User: An arginine on a loop stands out on this target, a long, positive side chain with small and oily residues nearby. The protein is a MurR/RpiR family transcriptional regulator from Mesorhizobium, and this may be just one domain of it. Target sequence: MNKPRTLDEIKVAIAKRELVLPKAMEQVARKILEKPEIAAFDSTSVVACRCHVGTSTVSRLARHLGFANYRELRRVFQDHLRTQSLKTSDMRMPAF
The binder is a 64-residue minibinder. Starting design: NPPEEEEEEEERRPLEFRFEILGMMTKENPKAKELHEKLKKKKDKISLKERAEALDKIVEVLFN

The two are predicted to dock like this:
């Protein structure tokens, strides 16, 4: 089984039952897949709070998905939002 | 005495999540969207096995 590298690939893996999440990890995944801005911009502790789970669950989700840590998973969501911004055709990368 | 309610919830929970995820993925495929809407209306009236089979059908339409 190939490890998912993008947000869309994570959704496909869940849909095909190639990825099955424990309850606490599912709570995190549901929230961040529905609203990617949460994963892209909120800290691990804020994400945990929003999802009503312990902070370690957020880190464990990233490892369960095959990422070394949450920072790498966050990058997937940031890349997703950057791609959406480019698809609106007028958007340049924000200056940071 | 093992609570059968907890075992059923552990079976139902992943099916509900798959259903939600598939709802995000069907908007550009009219046949898959139709199947997803039909399942939404009847899921409480069918067994968990039948629900899983319906979800598998939507996946087949989306990816095959």
That arginine is R17. What faces it, and how are edits judged?

Advisor: In the starting model, the binder's D56, on helix 3, forms a salt bridge with R17. Most other contacts come from binder helix 1, which lies along target helix residues such as K11, I14, E26 and R30. All of this is computed, not measured: each edit's effect comes from comparing how a structure prediction model rates the interfaces. Whether any of these designs really binds is unknown.

User: Start with M25L. M25 is on helix 1 and packs against the target's K11 and V12. What does leucine do there?

Advisor: It ranks better, so M25L is carried forward. L25 touches the same two residues, K11 and V12. The contacts therefore don't explain the gain, though a branched side chain may simply fit this spot better.

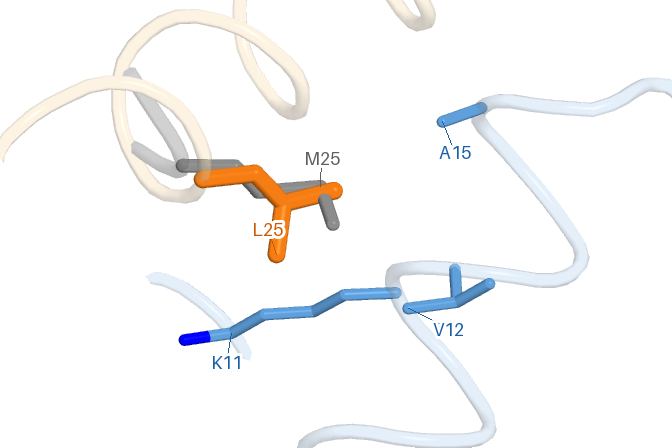
Close-up of M25L, with the old side chain gray, the new one orange and the target's K11, V12 and A15 blue. Only one of the repeated predictions is pictured each time, with dashes for its possible hydrogen bonds; only those that persist from model to model count as bonds in the text.

User: The next step pairs P3S, near the start of helix 1, with D44G on helix 2. Neither old residue has a steady target contact. Does the pair matter?

Advisor: The calculation sees practically no difference, and the best design so far stays as it was. S3 and G44 don't reach the target either, which probably explains the flat result.

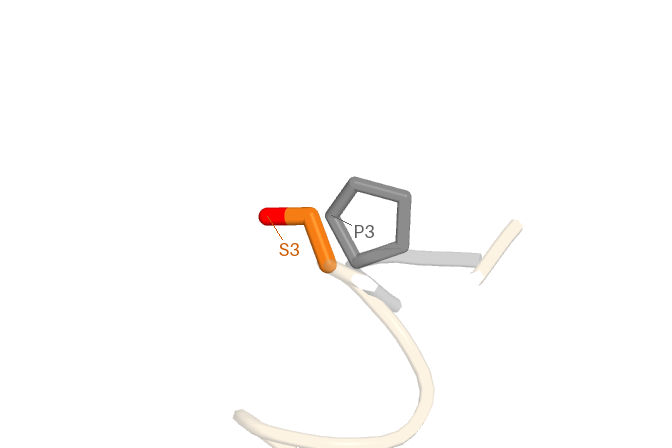
Close-up of P3S, where no target residue is near enough to be drawn.

User: Now F17M and R18E together, in the middle of helix 1. F17 packs on I14, E26, A29 and R30. R18 hydrogen-bonds through its side chain to the backbone of A15 and lies against R17, where two positive charges sit close. Could an acid suit R17 better?

Advisor: The double edit comes out behind in the prediction and is dropped. E18 does form a salt bridge with R17, and M17 keeps all four of F17's contacts. But the hydrogen bond to A15 is gone, and so is the binder's V59 packing on A15. Losing that bond and an aromatic ring may outweigh the new charge pair, though the two edits can't be separated.

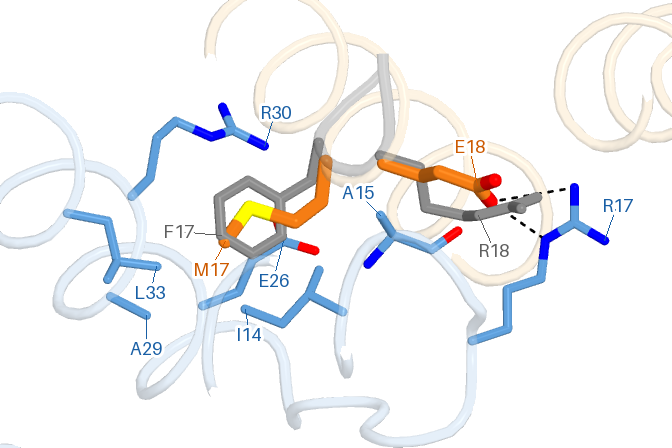
Close-up of F17M and R18E, with the target's I14, A15, R17, E26, A29, R30 and L33.

User: What about approaching R17 from helix 3, with A52E? A52 has no steady contact of its own.

Advisor: Predicted affinity hardly moves, so the edit isn't kept. E52 does gain a salt bridge with R17. Since D56 already pairs with that arginine, a second acid may add little.

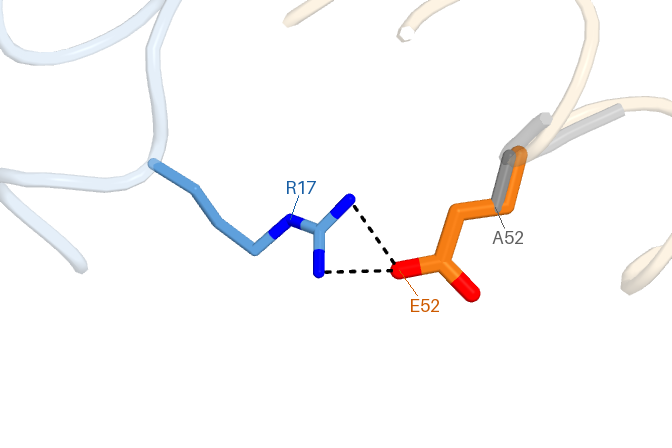
Close-up of A52E, with the target's R17.

User: Back on helix 1, L22 packs on A15. The edit is L22D. How does a short acid do in that place?

Advisor: It is disfavored by the calculation, and L22 stays. D22 makes only marginal contact with A15, while V59 picks up packing on K16. A charged side chain probably gains little from alanine's small, nonpolar surface.

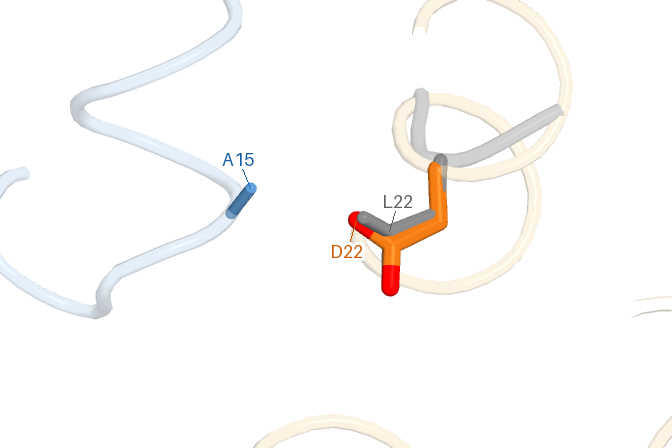
Close-up of L22D, with the target's A15.

User: This step changes two acids at once, E20Q and D56M. E20, on helix 1, has a salt bridge with R30, and D56, on helix 3, has one with R17. Can the interface spare those charges?

Advisor: The pair is predicted to impair binding, and the best design so far is unchanged. Q20's side chain hydrogen-bonds to E34 and to the backbone of R30, but M56 has no steady contact. Two charge pairs with arginines are gone, a likely reason for the drop, though the step doesn't show which one matters more.

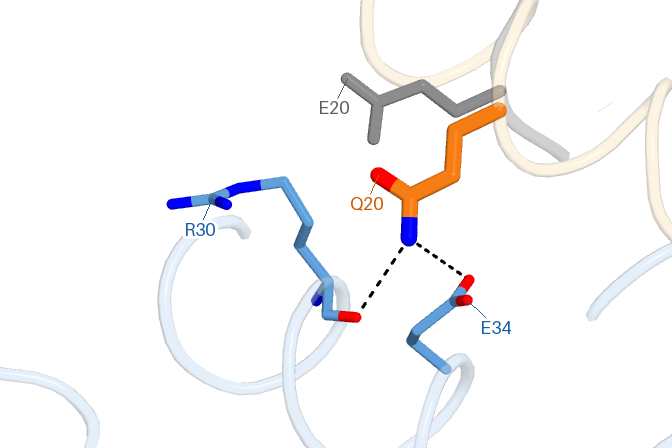
Close-up of E20Q, with the target's R30 and E34.

User: D56 changes again, this time in D56S with F63M. F63, near the end of helix 3, packs on V12 and K16. What happens with both replaced?

Advisor: This ranks worse too, and neither edit is carried forward. S56 doesn't reach R17, and M63 keeps V12 but loses K16. The lost charge pair and the reduced packing both fit the result, but they came together, so the blame can't be divided.

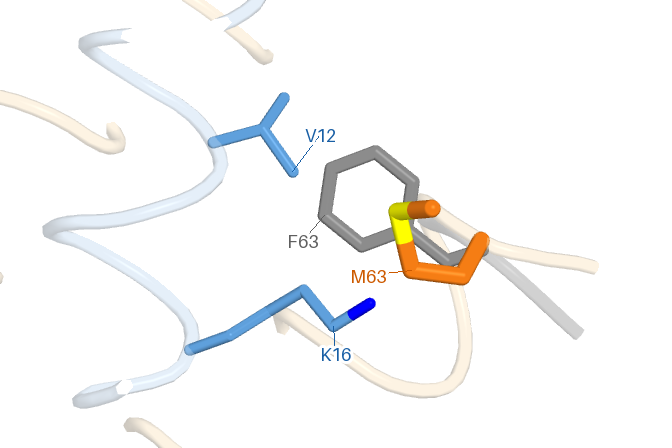
Close-up of F63M, with the target's V12 and K16.

User: Now F17 alone, as F17E. The phenylalanine still packs on I14, E26, A29 and R30. Could glutamate use R30 instead?

Advisor: Predicted affinity decreases sharply, and F17 remains. The model no longer places the binder with confidence, so there are no new contacts to read. A likely reason is that an acid is a poor match for oily I14 and A29, and it would also sit near the acidic E26.

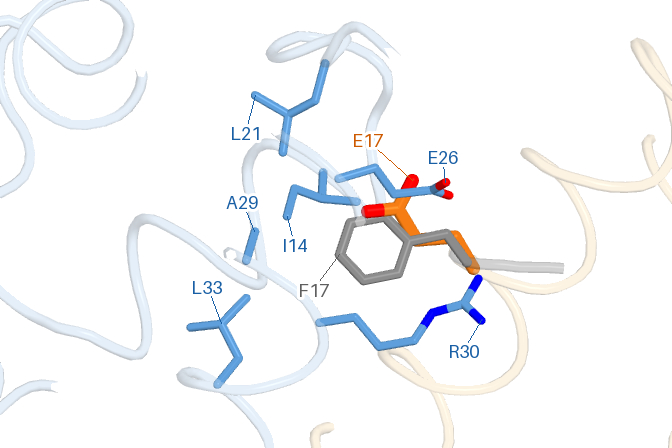
Close-up of F17E, with the target's I14, L21, E26, A29, R30 and L33.

User: Nearer the start of helix 1, R13 packs on K23 and E26 and has a salt bridge with E26. The edit is R13Y. Is an aromatic ring a fair trade?

Advisor: Not by this calculation, which places it far behind, so R13 stays. Y13 still packs on K23 but loses E26 altogether. Tyrosine has no positive charge to pair with that acid, which probably accounts for much of the loss.

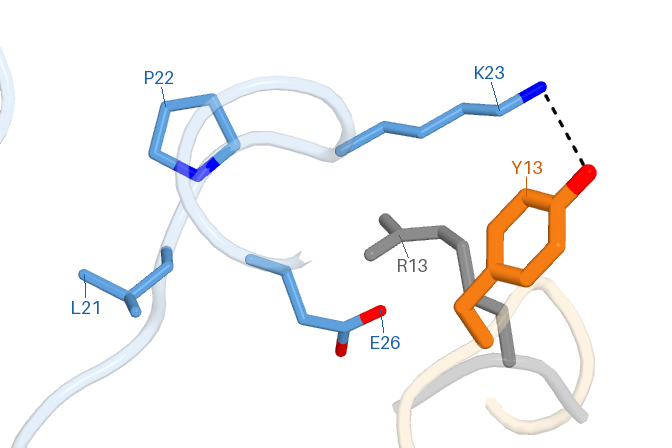
Close-up of R13Y, with the target's L21, P22, K23 and E26.

User: Next is I21K. I21, also on helix 1, packs on K11 and I14. Can a lysine work there?

Advisor: It comes out far behind in the prediction and is rejected. K21 still touches both K11 and I14. R18 gains packing on A15, while M24 loses its contact with E34. The likely problem is the charge, which suits neither oily I14 nor the positive K11.

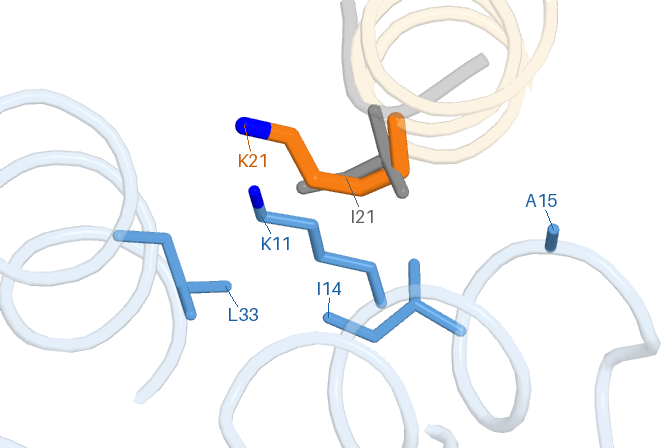
Close-up of I21K, with the target's K11, I14, A15 and L33.

User: Position 22 comes up again, now as L22Q. L22 packs on A15. Does a polar but uncharged side chain behave differently there from aspartate?

Advisor: It does: L22Q ranks level with the best design so far, though without a gain it isn't adopted. Q22 packs on A15 and its side chain hydrogen-bonds to that residue's backbone. D56 loses its salt bridge with R17, and V59 shifts from A15 to K16. The new hydrogen bond may make up for the lost contacts.

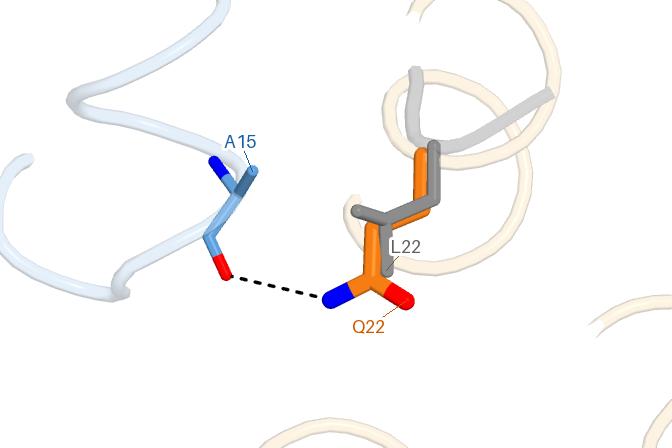
Close-up of L22Q, with the target's A15.

User: This step shortens two helix 1 side chains, R18V and M24V. R18 hydrogen-bonds to the backbone of A15 and packs on R17, and M24 packs on K11 and E34. How does the pair do?

Advisor: Binding is predicted to be much weaker, and both old residues stay. The model gives no reliable placement for either valine. Valine is smaller than both and can't replace arginine's hydrogen bond, but the step can't say which change did the damage.

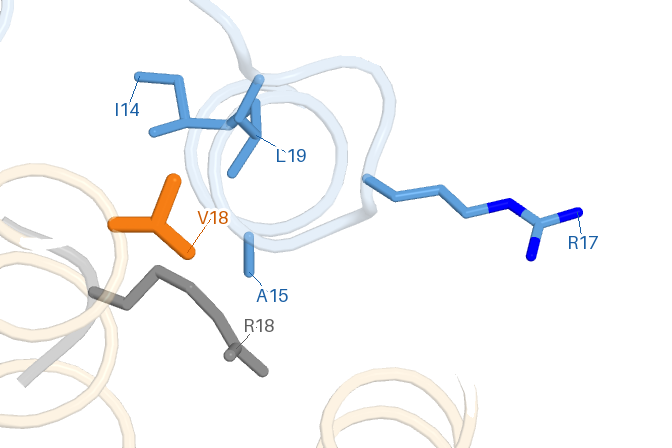
Close-up of R18V, with the target's I14, A15, R17 and L19.

User: A52E returns, this time with P14I. P14, on helix 1, makes only slight contact with E26, and A52 still has no steady contact. What does the combination do?

Advisor: It is favored by the calculation, and both edits are carried forward. The binder's new I14 packs on the target's V20, and E52 forms a salt bridge with R17. The binder's E11 now pairs with R17 as well, while D56 lets go of it and V59 packs on K16. Oily contact with V20 may help. A52E alone made no real difference, so P14I or the combination probably matters, but P14I was never tried alone.

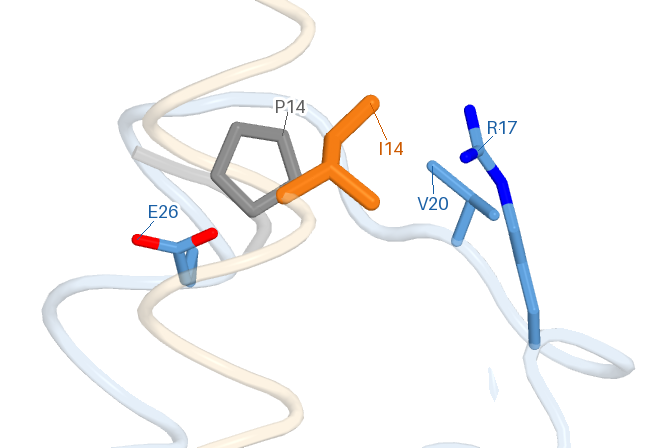
Close-up of P14I, with the target's R17, V20 and E26.

User: With those two in place, next is R51L on helix 3. R51 has no steady target contact. Does leucine find one?

Advisor: No, and the ranking barely shifts, so R51 stays. With neither side chain in steady contact, a flat result is unsurprising.

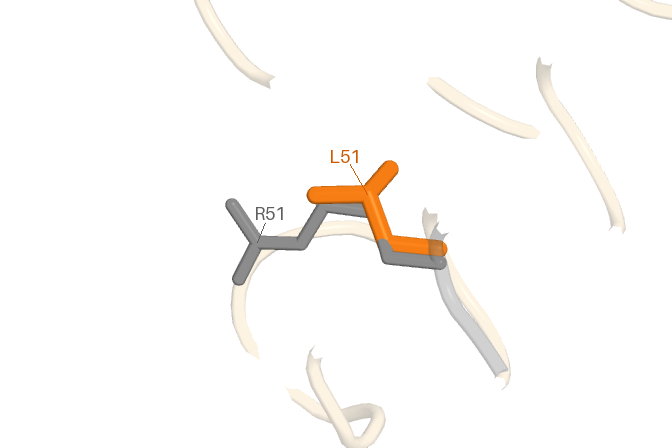
Close-up of R51L, where no target residue is near enough to be drawn.

User: R13 returns as R13K, which keeps the positive charge. R13 packs on K23 and E26, has its salt bridge with E26, and hydrogen-bonds through its side chain to the backbone of L21. Is the charge enough?

Advisor: Apparently not: the edit ranks far worse and is discarded. K13 loses all of those contacts and sits close to K23, positive beside positive. Lysine has fewer hydrogen-bonding groups than arginine, which may be why it can't hold this place.

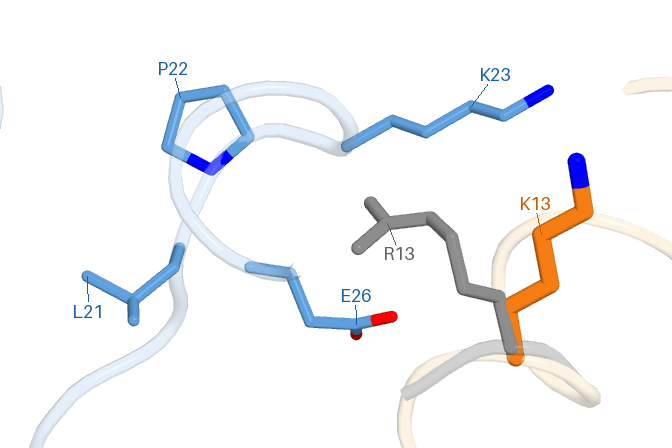
Close-up of R13K, with the target's L21, P22, K23 and E26.

User: What about E10N, on helix 1? E10 has no steady contact with the target.

Advisor: Predicted affinity stays about where it was, and E10 is retained. N10 doesn't make a steady contact either, so there is little at the interface to change.

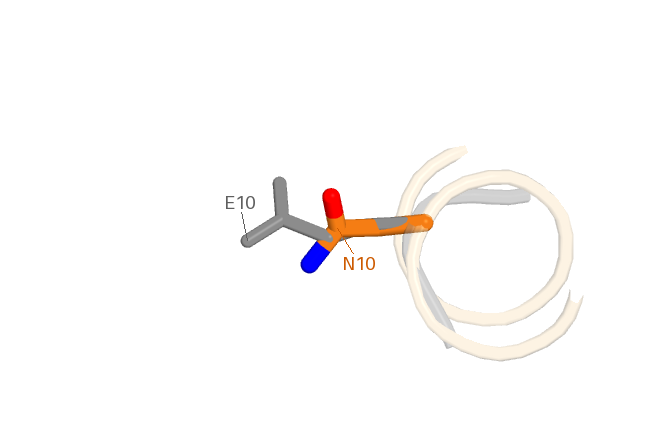
Close-up of E10N, where no target residue is near enough to be drawn.

User: And E4P, close to the start of the same helix? E4 isn't in steady contact either.

Advisor: The calculation rates the two about equal, so E4 stays. P4 remains out of steady contact, and proline's stiffness seems to cost little here.

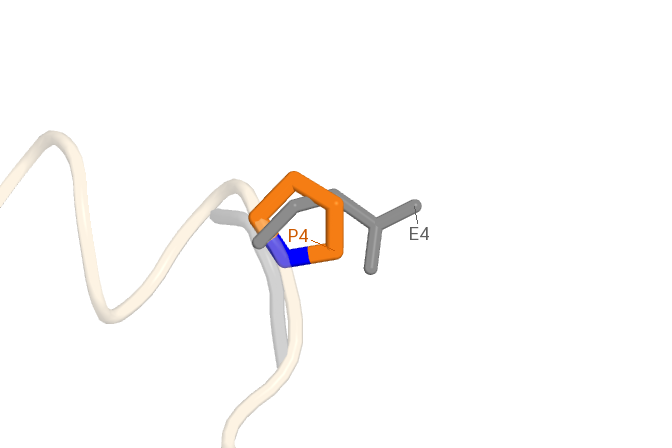
Close-up of E4P, where no target residue is near enough to be drawn.

User: Then E7R on helix 1 with K45S on helix 2. Neither old residue has a steady target contact. Does changing the charges matter?

Advisor: Hardly at all in the prediction, and neither edit is kept. R7 and S45 make no steady contacts, so these charges probably sit too far from the target to count.

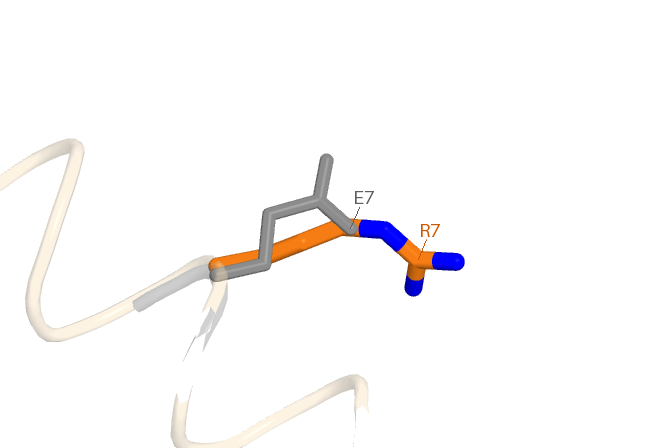
Close-up of E7R, where no target residue is near enough to be drawn.

User: So which design finishes as the best?

Advisor: The one carrying M25L, P14I and A52E, which is predicted to bind far better than the starting design. Final design: NPPEEEEEEEERRILEFRFEILGMLTKENPKAKELHEKLKKKKDKISLKEREEALDKIVEVLFN

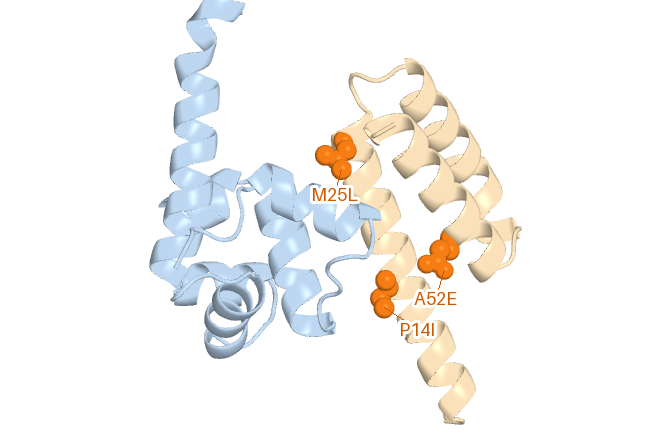
The whole final complex, with the target pale blue, the binder pale orange and the side chains that differ from the start shown as orange spheres.

User: What does this target want from a binder?

Advisor: The predictions favor a helix 1 that sets oily side chains between well-placed charges. Position 17 wants a large aromatic: glutamate fails badly there, and methionine ranks worse, though only alongside R18E. Position 21 wants an oily residue such as isoleucine, not lysine. Position 25 prefers leucine to methionine. Position 22 accepts leucine or glutamine against A15, but not aspartate.

Position 13 wants arginine specifically, to reach E26 and the backbone of L21, since both lysine and tyrosine rank far worse. Keeping R18, M24, E20 and F63 looks prudent, but they were changed only in pairs, so their separate worth is uncertain. Isoleucine at 14 looks useful against V20, at least together with E52.

R17 favors acids nearby, though no single one looks essential: D56 loses its bridge in the final design, where E11 and E52 take over. What to avoid is a charge against the oily patch around I14, or a lysine crowding K11 or K23. Positions without steady contact, such as 4, 10 and 51, tolerate the changes tried but offer little gain.